# Antibody Fv design against an antibiotic biosynthesis monooxygenase domain

An arginine in a loop of the target met two glutamates and two tyrosines of the starting antibody. The site around it combined acidic residues with hydrophobic patches. The target was an antibiotic biosynthesis monooxygenase domain-containing protein from Alphaproteobacteria. Nothing was measured experimentally; all structures and binding effects were computational predictions.

Target sequence: MFVAAYWWKVHPGKEEQFRAAWRRGTALIREKYGSLGSRLHYEAETGRFIGIAEWPDRGTWQRAFDARMVYDEPDTRAAFVDAISDWAEEPLLLMEVTDDLLGRQD

Starting Fv: VH: QVELVQSGAEVKKPGESLKISCKGSGYTFTYHYLGWVRQAPGKGLEWMGEINLHNLDAEYSPSFQGQVTISADKSISTAYLQWSSLKASDTAMYYCARERLFLYVLAYWGQGTLVTVSS VL: DIALTQPASVSGSPGQSITISCTGTSSDDDKYAYYSWYQQHPGKAPKLMIYENRLRASGVSNRFSGSKSGNTASLTISGLQAEDEADYYCSSYDYLQSRYVFGGGTKLTVL

Co-folded model of the target and the binder:
Amino acid sequence: MFVAAYWWKVHPGKEEQFRAAWRRGTALIREKYGSLGSRLHYEAETGRFIGIAEWPDRGTWQRAFDARMVYDEPDTRAAFVDAISDWAEEPLLLMEVTDDLLGRQD
Amino acid sequence: QVELVQSGAEVKKPGESLKISCKGSGYTFTYHYLGWVRQAPGKGLEWMGEINLHNLDAEYSPSFQGQVTISADKSISTAYLQWSSLKASDTAMYYCARERLFLYVLAYWGQGTLVTVSS
Amino acid sequence: DIALTQPASVSGSPGQSITISCTGTSSDDDKYAYYSWYQQHPGKAPKLMIYENRLRASGVSNRFSGSKSGNTASLTISGLQAEDEADYYCSSYDYLQSRYVFGGGTKLTVL
Repeated sequence: MFVAAYWWKVHPGKEEQFRAAWRRGTALIREKYGSLGSRLHYEAETGRFIGIAEWPDRGTWQRAFDARMVYDEPDTRAAFVDAISDWAEEPLLLMEVTDDLLGRQD
Repeated sequence: QVELVQSGAEVKKPGESLKISCKGSGYTFTYHYLGWVRQAPGKGLEWMGEINLHNLDAEYSPSFQGQVTISADKSISTAYLQWSSLKASDTAMYYCARERLFLYVLAYWGQGTLVTVSS
Repeated sequence: DIALTQPASVSGSPGQSITISCTGTSSDDDKYAYYSWYQQHPGKAPKLMIYENRLRASGVSNRFSGSKSGNTASLTISGLQAEDEADYYCSSYDYLQSRYVFGGGTKLTVL
């Protein structure tokens, strides 16, 4: 299992717009490229939202990344980009899972 | 700070080879694509192609396929544009450019390398 | 495959607003959803001004605005200033060919 993480900062007052577009875009990316899902977090110390996504393997992530994670919903994309004020220049973390003790039963 | 620094101007004759460079700094070089854009004197911008710096696979615009080679050296964070035999029509300004993550824009540009090919 | 058509030149007086159009081909089923605009002063590298049809790049004056209607993108410069005299390029990404496409460029003259 492969893990990728990214961060965003959001314009004041556009937090719900960001989260809604993030949820929809994440579902579209899962459908199109085969991710295993993602969790969105807020890091108060930096004022950043951090998405942590799970993928079956690096190759599956790499194909999505090489396709620039495009999905076929322009209005969702526009809402997402309109809400962000800054974001990561590159993936924050690219990691292989070596040991998983979170107790997932899937 | 993302920075793209290109090699200096070149004056060449038809038939000569040439390799120009673009050095990236302020980011993880191998996580990105790097593209090349041509601008002939008094003309517009033309996309030439790009290289995936993780796996070093290059893709070319049809107009430039077989005309140039795009390559990179990961160890020194440097991409290259190379001709085996220059033509007078290769006289142009050449820019390297990098995308902003997840956007379809060339947000970062090198300063350009002027290549002049004349007899 | 994809072509972006711009007027060769536009002009305006200081303080006026001007608009530069950029029209994609209507024959392609690939809907270019995301247009960008670049400013280029003589002897300088292009500078990103507008991305995602209407969003300003960091540090770009709010006098610059972008919009899209169908396959036509527009760059509007309000309160025109002498420093705005430059070449302007629209661009989009062709998803099927995995490449950027540029319009032919528009020379803006400030009279």

Binder residues carry VH or VL, and unprefixed residues belong to the target. Numbering runs sequentially along each chain rather than by an antibody scheme. Each candidate was made from, and compared with, the parent sequence, meaning the best design at that point.

1. VH R100->G/VH Y104->W/VH Y108->W/VL Y34->N. In CDR-H3, VH R100 formed salt bridges with D86 and E89, VH Y104 lay against R68 and V70, and VH Y108 hydrogen-bonded to E89. VL Y34 in CDR-L1 touched R77. After these changes, the binder was predicted to hold the target more loosely than the parent sequence did. The tryptophans kept their packing, but those salt bridges and the hydrogen bond disappeared, and VL N34 made no lasting contact. Lost polar pairing was a plausible cause, though no change was isolated.

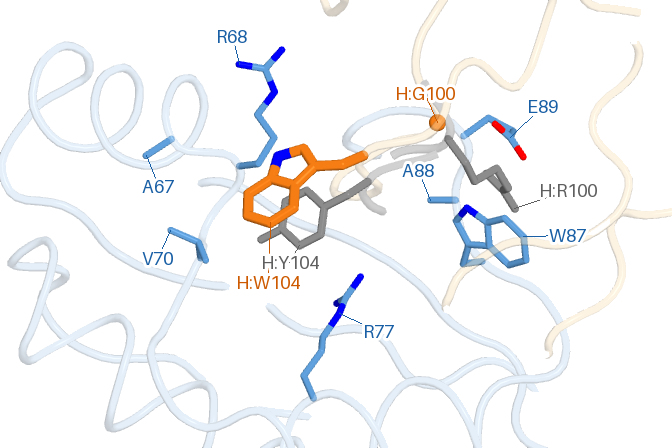
VH Y104->W and VH R100->G, old side chains in gray and new in orange, with target residues including R68, V70 and E89 in blue. Only one of the repeated predictions is pictured each time, with dashes for its possible hydrogen bonds; the text counts only contacts that most of the models share.

2. VH R100->M. Besides its salt bridges, this arginine hydrogen-bonded to the backbone of W87 and A88. With methionine there, recognition of the target was predicted to deteriorate. VH M100 only rested against W87, and neighbouring VH L101 lost its backbone bond to that residue. Hydrophobic contact alone apparently did not repay the lost polar network.

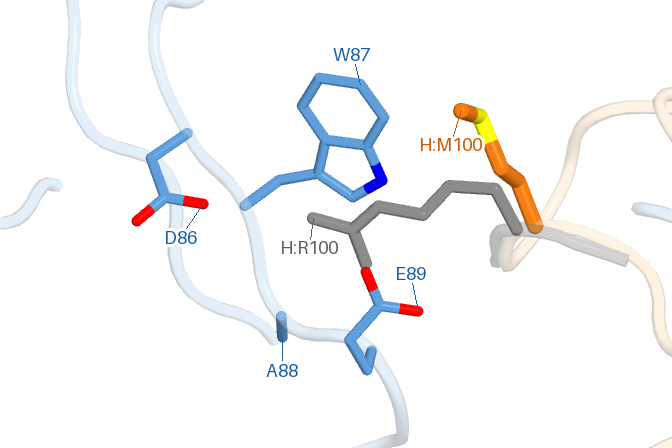
VH R100->M with target D86, W87, A88 and E89.

3. VH Y31->F. This CDR-H1 tyrosine lay against E90, P91 and L94. Computed affinity was higher than for the parent sequence, and the change was carried forward. Phenylalanine kept the same partners, so the contacts did not explain the gain. Possibly the hydroxyl had been costly to bury beside proline and leucine.

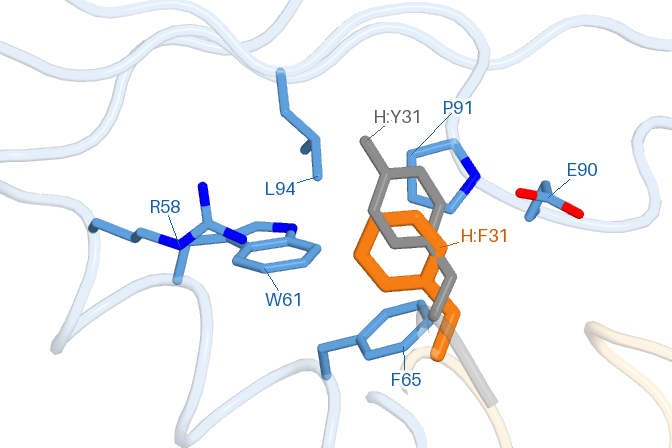
VH Y31->F with target F65, E90, P91 and L94.

4. VL Y34->F. The tyrosine ring rested on R77. After the change, the modelled binder held the target more loosely than the parent sequence did. The new ring touched P74 as well, while VH F102 shifted from W8 and W87 toward F65 and M69, and VH Y104 left R77. These mixed shifts gave no clear reason for the decline.

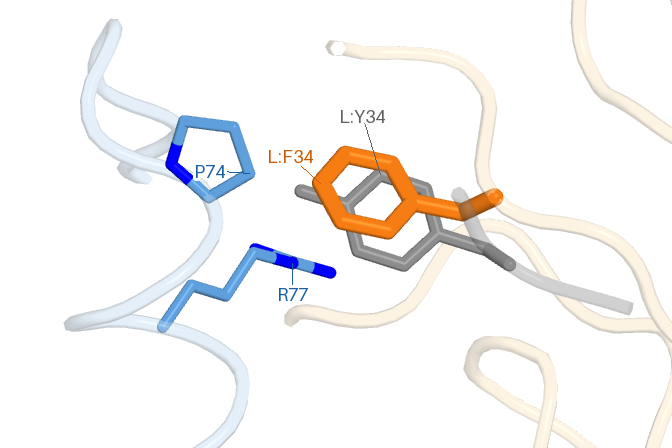
VL Y34->F with target P74 and R77.

5. VH Y104->F. In the parent sequence, this tyrosine contacted R68, V70 and R77. Recognition was predicted to continue essentially unaltered, and the change was not kept. Phenylalanine stayed on R68 and V70 but no longer reached R77, suggesting that the hydroxyl contributed little here.

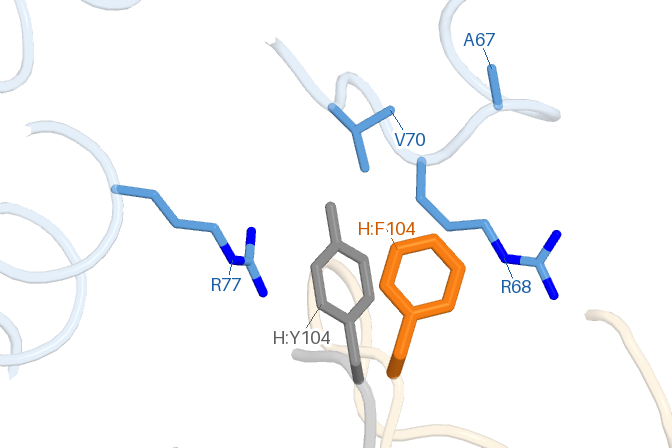
VH Y104->F with target R68, V70 and R77.

6. VL L55->Q. This CDR-L2 leucine sat against V81 on a target helix. Predicted affinity was higher, and the candidate became the parent sequence. Glutamine formed a hydrogen bond to D82. An amide probably suited this spot, where a hydrophobic residue adjoins an acid, better than a purely nonpolar side chain.

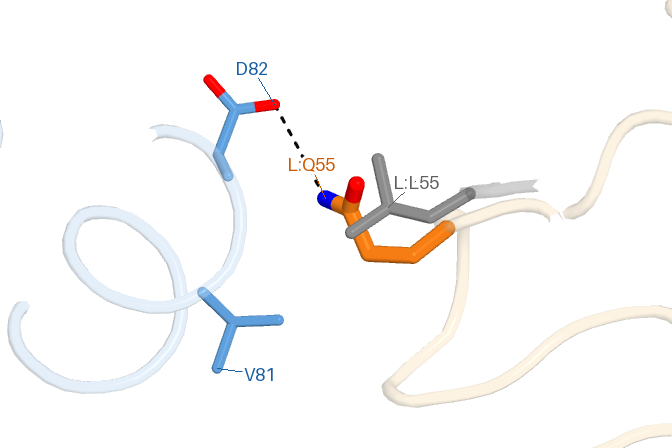
VL L55->Q with target V81 and D82.

7. VL Y95->F. This CDR-L3 tyrosine touched V70 and D72 and hydrogen-bonded to the latter. After the change, the binder was expected to hold on about as tightly as the parent sequence, which was retained. Only the V70 contact remained. The bond to D72 may have offered little over hydrogen bonding to water.

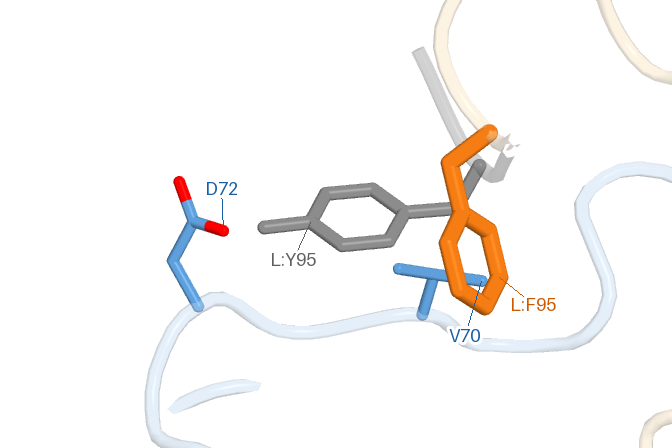
VL Y95->F with target V70 and D72.

8. VH R100->F. The arginine engaged the stretch from D86 to E89 through charge pairs and bonds to the backbone. Modelled recognition deteriorated with this change. The ring lay against W87 and E89, but the polar links were gone, as was the VH L101 backbone bond to W87. Aromatic bulk seemed a poor substitute for them.

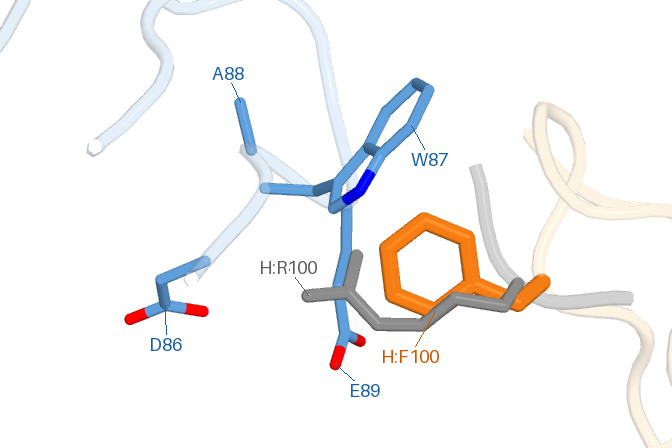
VH R100->F with target D86, W87, A88 and E89.

9. VH R100->H. The same arginine, paired with D86 and E89, was exchanged for a polar ring. Computed affinity was lower than for the parent sequence. Histidine touched W87 and E89 without forming salt bridges, and VH L101 again lost its bond to W87. Being shorter and mostly uncharged, it probably could not reproduce arginine's interactions.

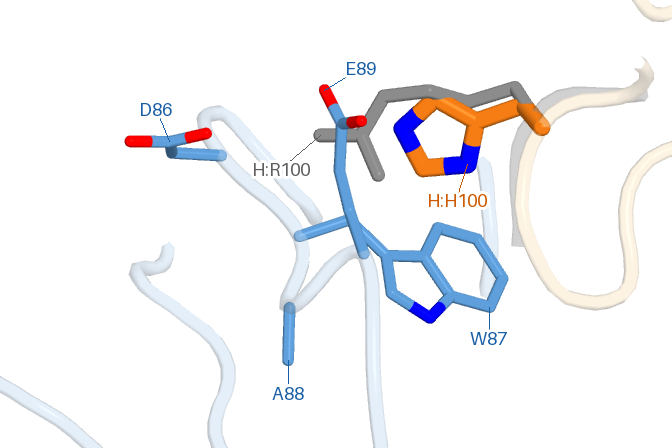
VH R100->H with target D86, W87, A88 and E89.

10. VH L101->S. This CDR-H3 leucine contacted F65, E89 and E90, with its backbone bonded to W87. The resulting binder was predicted to hold on about as tightly as the parent sequence, so leucine stayed. Serine kept the W87 bond and added hydrogen bonds to E89, while VH R100 lost its bonds to the target backbone. Gains and losses appeared to cancel.

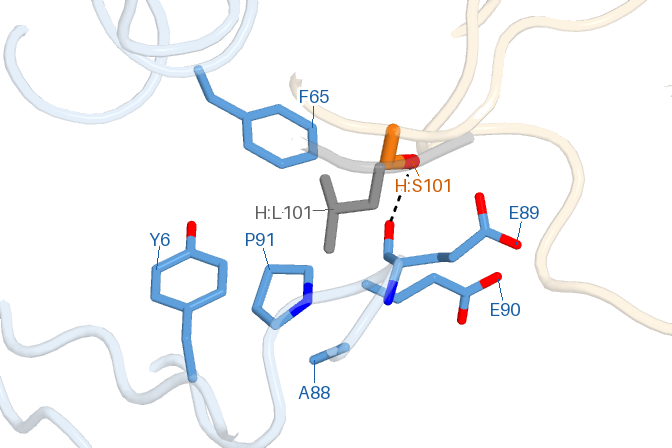
VH L101->S with target F65, E89 and E90.

11. VH E50->R. This CDR-H2 glutamate formed a salt bridge with R68, the loop arginine. With the charge reversed, recognition was predicted to deteriorate. VH R50 found no stable partner, and the bridge from VH E99 to R68 also broke. A positive charge here likely disrupted the acidic pocket that received R68.

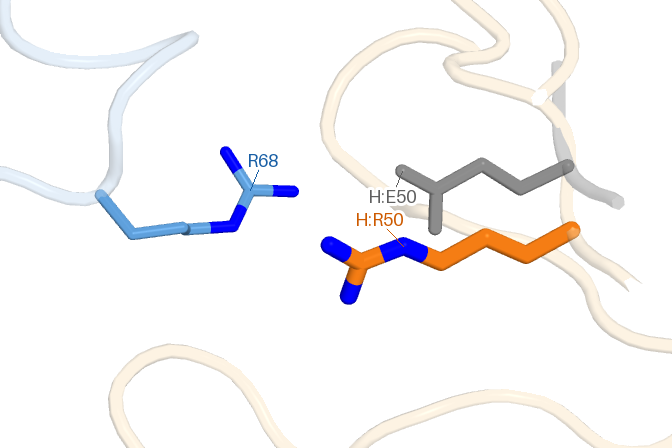
VH E50->R with target R68.

12. VL Y34->I. The tyrosine on R77 was exchanged for a branched aliphatic residue. Predicted affinity was similar, and the parent sequence stood. Isoleucine only grazed R77, while VH F102 moved toward F65, R68 and M69. A ring therefore seemed dispensable here, although the contacts did not show why phenylalanine had fared worse.

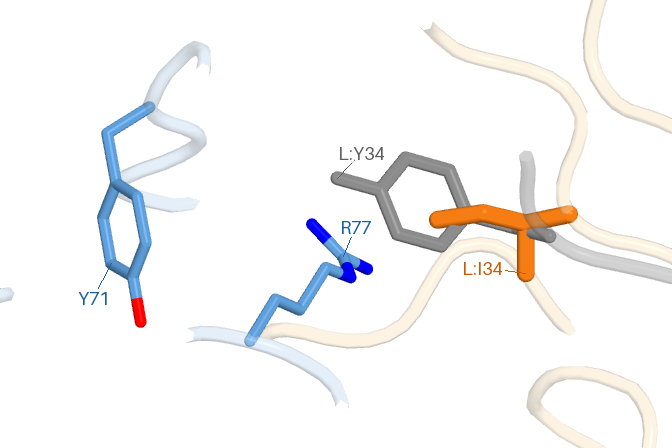
VL Y34->I with target Y71 and R77.

13. VH F31->P. The phenylalanine covered F65, E90, P91 and L94. After the change, the modelled binder held the target more loosely than the parent sequence did. Proline reached only F65 and P91. It was probably too small to span the patch, and it may also have constrained the CDR-H1 backbone.

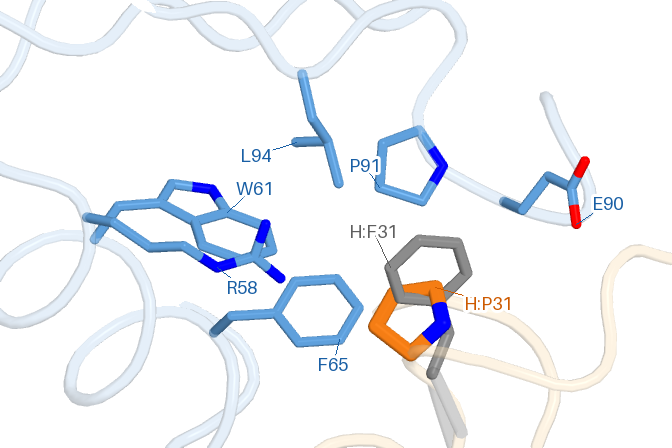
VH F31->P with target F65, E90, P91 and L94.

14. VH H32->F/VH R100->M/VH Y104->H/VL Y95->F. VH H32 in CDR-H1 only brushed E89 and E90, and VH R100 bridged D86 and E89. VH Y104 touched R68, V70 and R77, and VL Y95 met V70 and D72. Recognition was predicted to improve, and all four changes entered the parent sequence. VH F32 settled on E90, VH M100 on W87 and VL F95 on V70, while VH H104 hydrogen-bonded to R68. On earlier parents, VH R100->M alone had been unfavorable and VL Y95->F neutral. The new contacts at E90 and R68 may thus have compensated, but no single change could be credited.

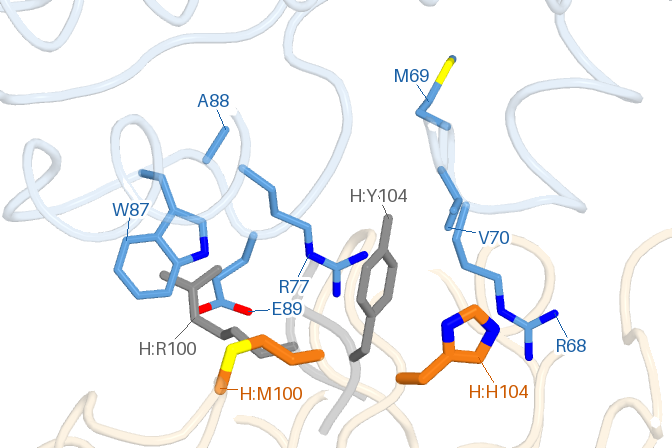
VH R100->M and VH Y104->H with target R68, V70, W87 and E89.

15. VH F31->Y/VH H104->F/VL F95->Y/VL Y100->W. VH F31 covered the patch around F65 and P91, VH H104 bonded to R68, and VL F95 touched V70. VL Y100 in CDR-L3 had no consistent target contact. Computed affinity was far lower than for the parent sequence. VH Y31 missed F65, VH F104 lay on R68 and V70 without a hydrogen bond, and neither VL residue held a contact. The lost R68 bond and the restored hydroxyl at VH 31 may both have contributed, but their effects were not separable.

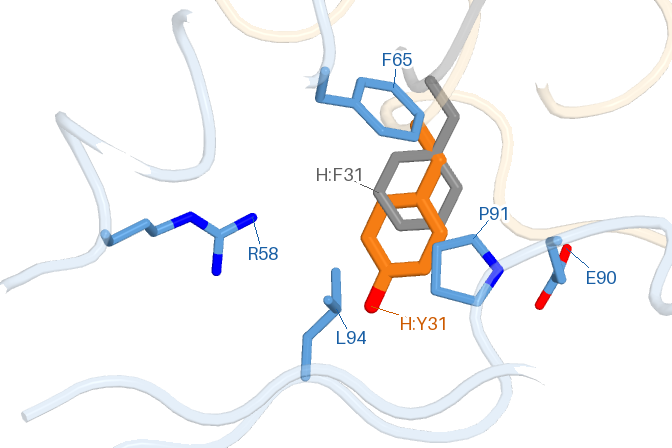
VH F31->Y with target F65, E90, P91 and L94.

16. VH F102->Q. This CDR-H3 ring nestled among Y6, F65, R68 and M69. After the change, the binder was predicted to grip more loosely than the parent sequence. Glutamine lost Y6 while keeping the other partners. A polar amide likely matched these largely hydrophobic surroundings less well.

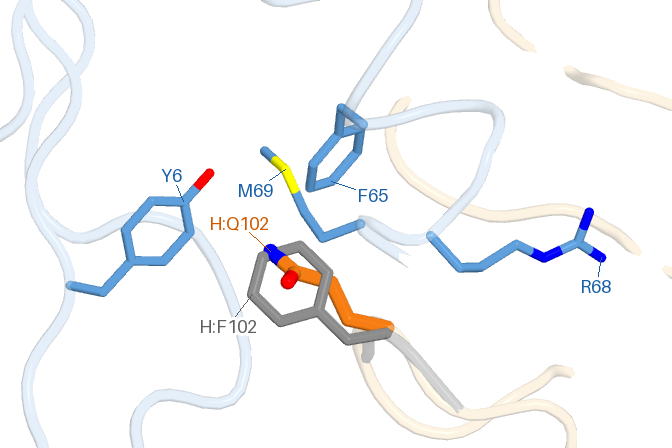
VH F102->Q with target Y6, F65, R68 and M69.

17. VH R98->W. This arginine at the base of CDR-H3 formed a salt bridge with E89. Recognition was predicted to deteriorate sharply. The complex could not be modelled reliably, so the new contacts were unknown. Removing the remaining positive partner of E89, or crowding the loop base, could have been responsible.

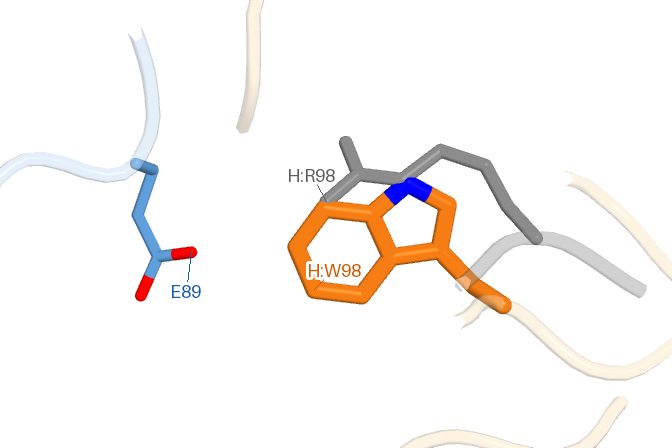
VH R98->W with target E89.

18. VH F32->R/VH R98->G/VL Y34->Q/VL E52->L. VH F32 lay on E90, VH R98 paired with E89, and VL Y34 touched R77. VL E52 in CDR-L2 formed a salt bridge with R77 and contacted V81. Predicted affinity was far lower than for the parent sequence. VH R32 merely skimmed F65, VH G98 had no stable contact, VL Q34 moved to P74, and VL L52 rested on R77 and V81. Losing the charge pairs in both chains was a likely cause, though individual effects remained unresolved.

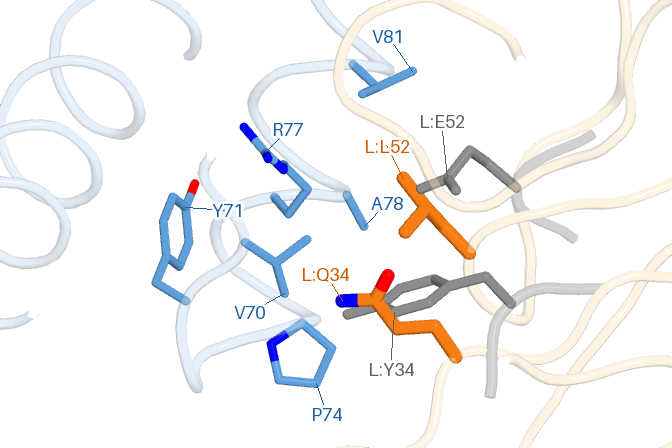
VL Y34->Q and VL E52->L with target P74, R77 and V81.

The best design was candidate 14, predicted to bind far better than the starting Fv. It carried VH Y31->F/VH H32->F/VH R100->M/VH Y104->H/VL L55->Q/VL Y95->F.

Final Fv: VH: QVELVQSGAEVKKPGESLKISCKGSGYTFTFFYLGWVRQAPGKGLEWMGEINLHNLDAEYSPSFQGQVTISADKSISTAYLQWSSLKASDTAMYYCAREMLFLHVLAYWGQGTLVTVSS VL: DIALTQPASVSGSPGQSITISCTGTSSDDDKYAYYSWYQQHPGKAPKLMIYENRQRASGVSNRFSGSKSGNTASLTISGLQAEDEADYYCSSYDFLQSRYVFGGGTKLTVL

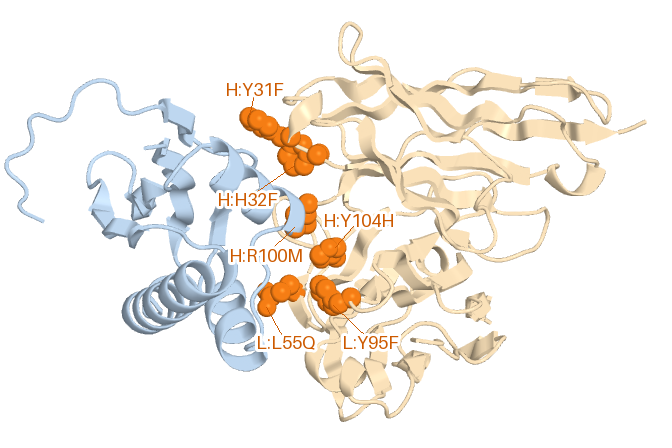
The final complex, with the target in pale blue, the binder in pale orange and side chains that differ from the start as orange spheres.

Overall, the predictions favored matching the target's charges: acids at VH 50 and VH 99 for R68, arginine at VH 98 for E89, and probably an acid at VL 52 for R77. They also favored phenylalanine at VH 31, over F65, P91 and L94, and at VH 102, beside Y6 and M69. Glutamine was preferred to leucine at VL 55, near V81 and D82.

At VH 100, arginine outperformed every single replacement tried. Methionine was favored only in combination with VH F32, VH H104 and VL F95, so those residues are best treated as a set. There was some latitude for serine at VH 101 and isoleucine at VL 34, though not for phenylalanine at the latter. The predictions argued against a positive charge at VH 50, proline at VH 31, a polar amide at VH 102 and, most strongly, giving up the arginine at VH 98.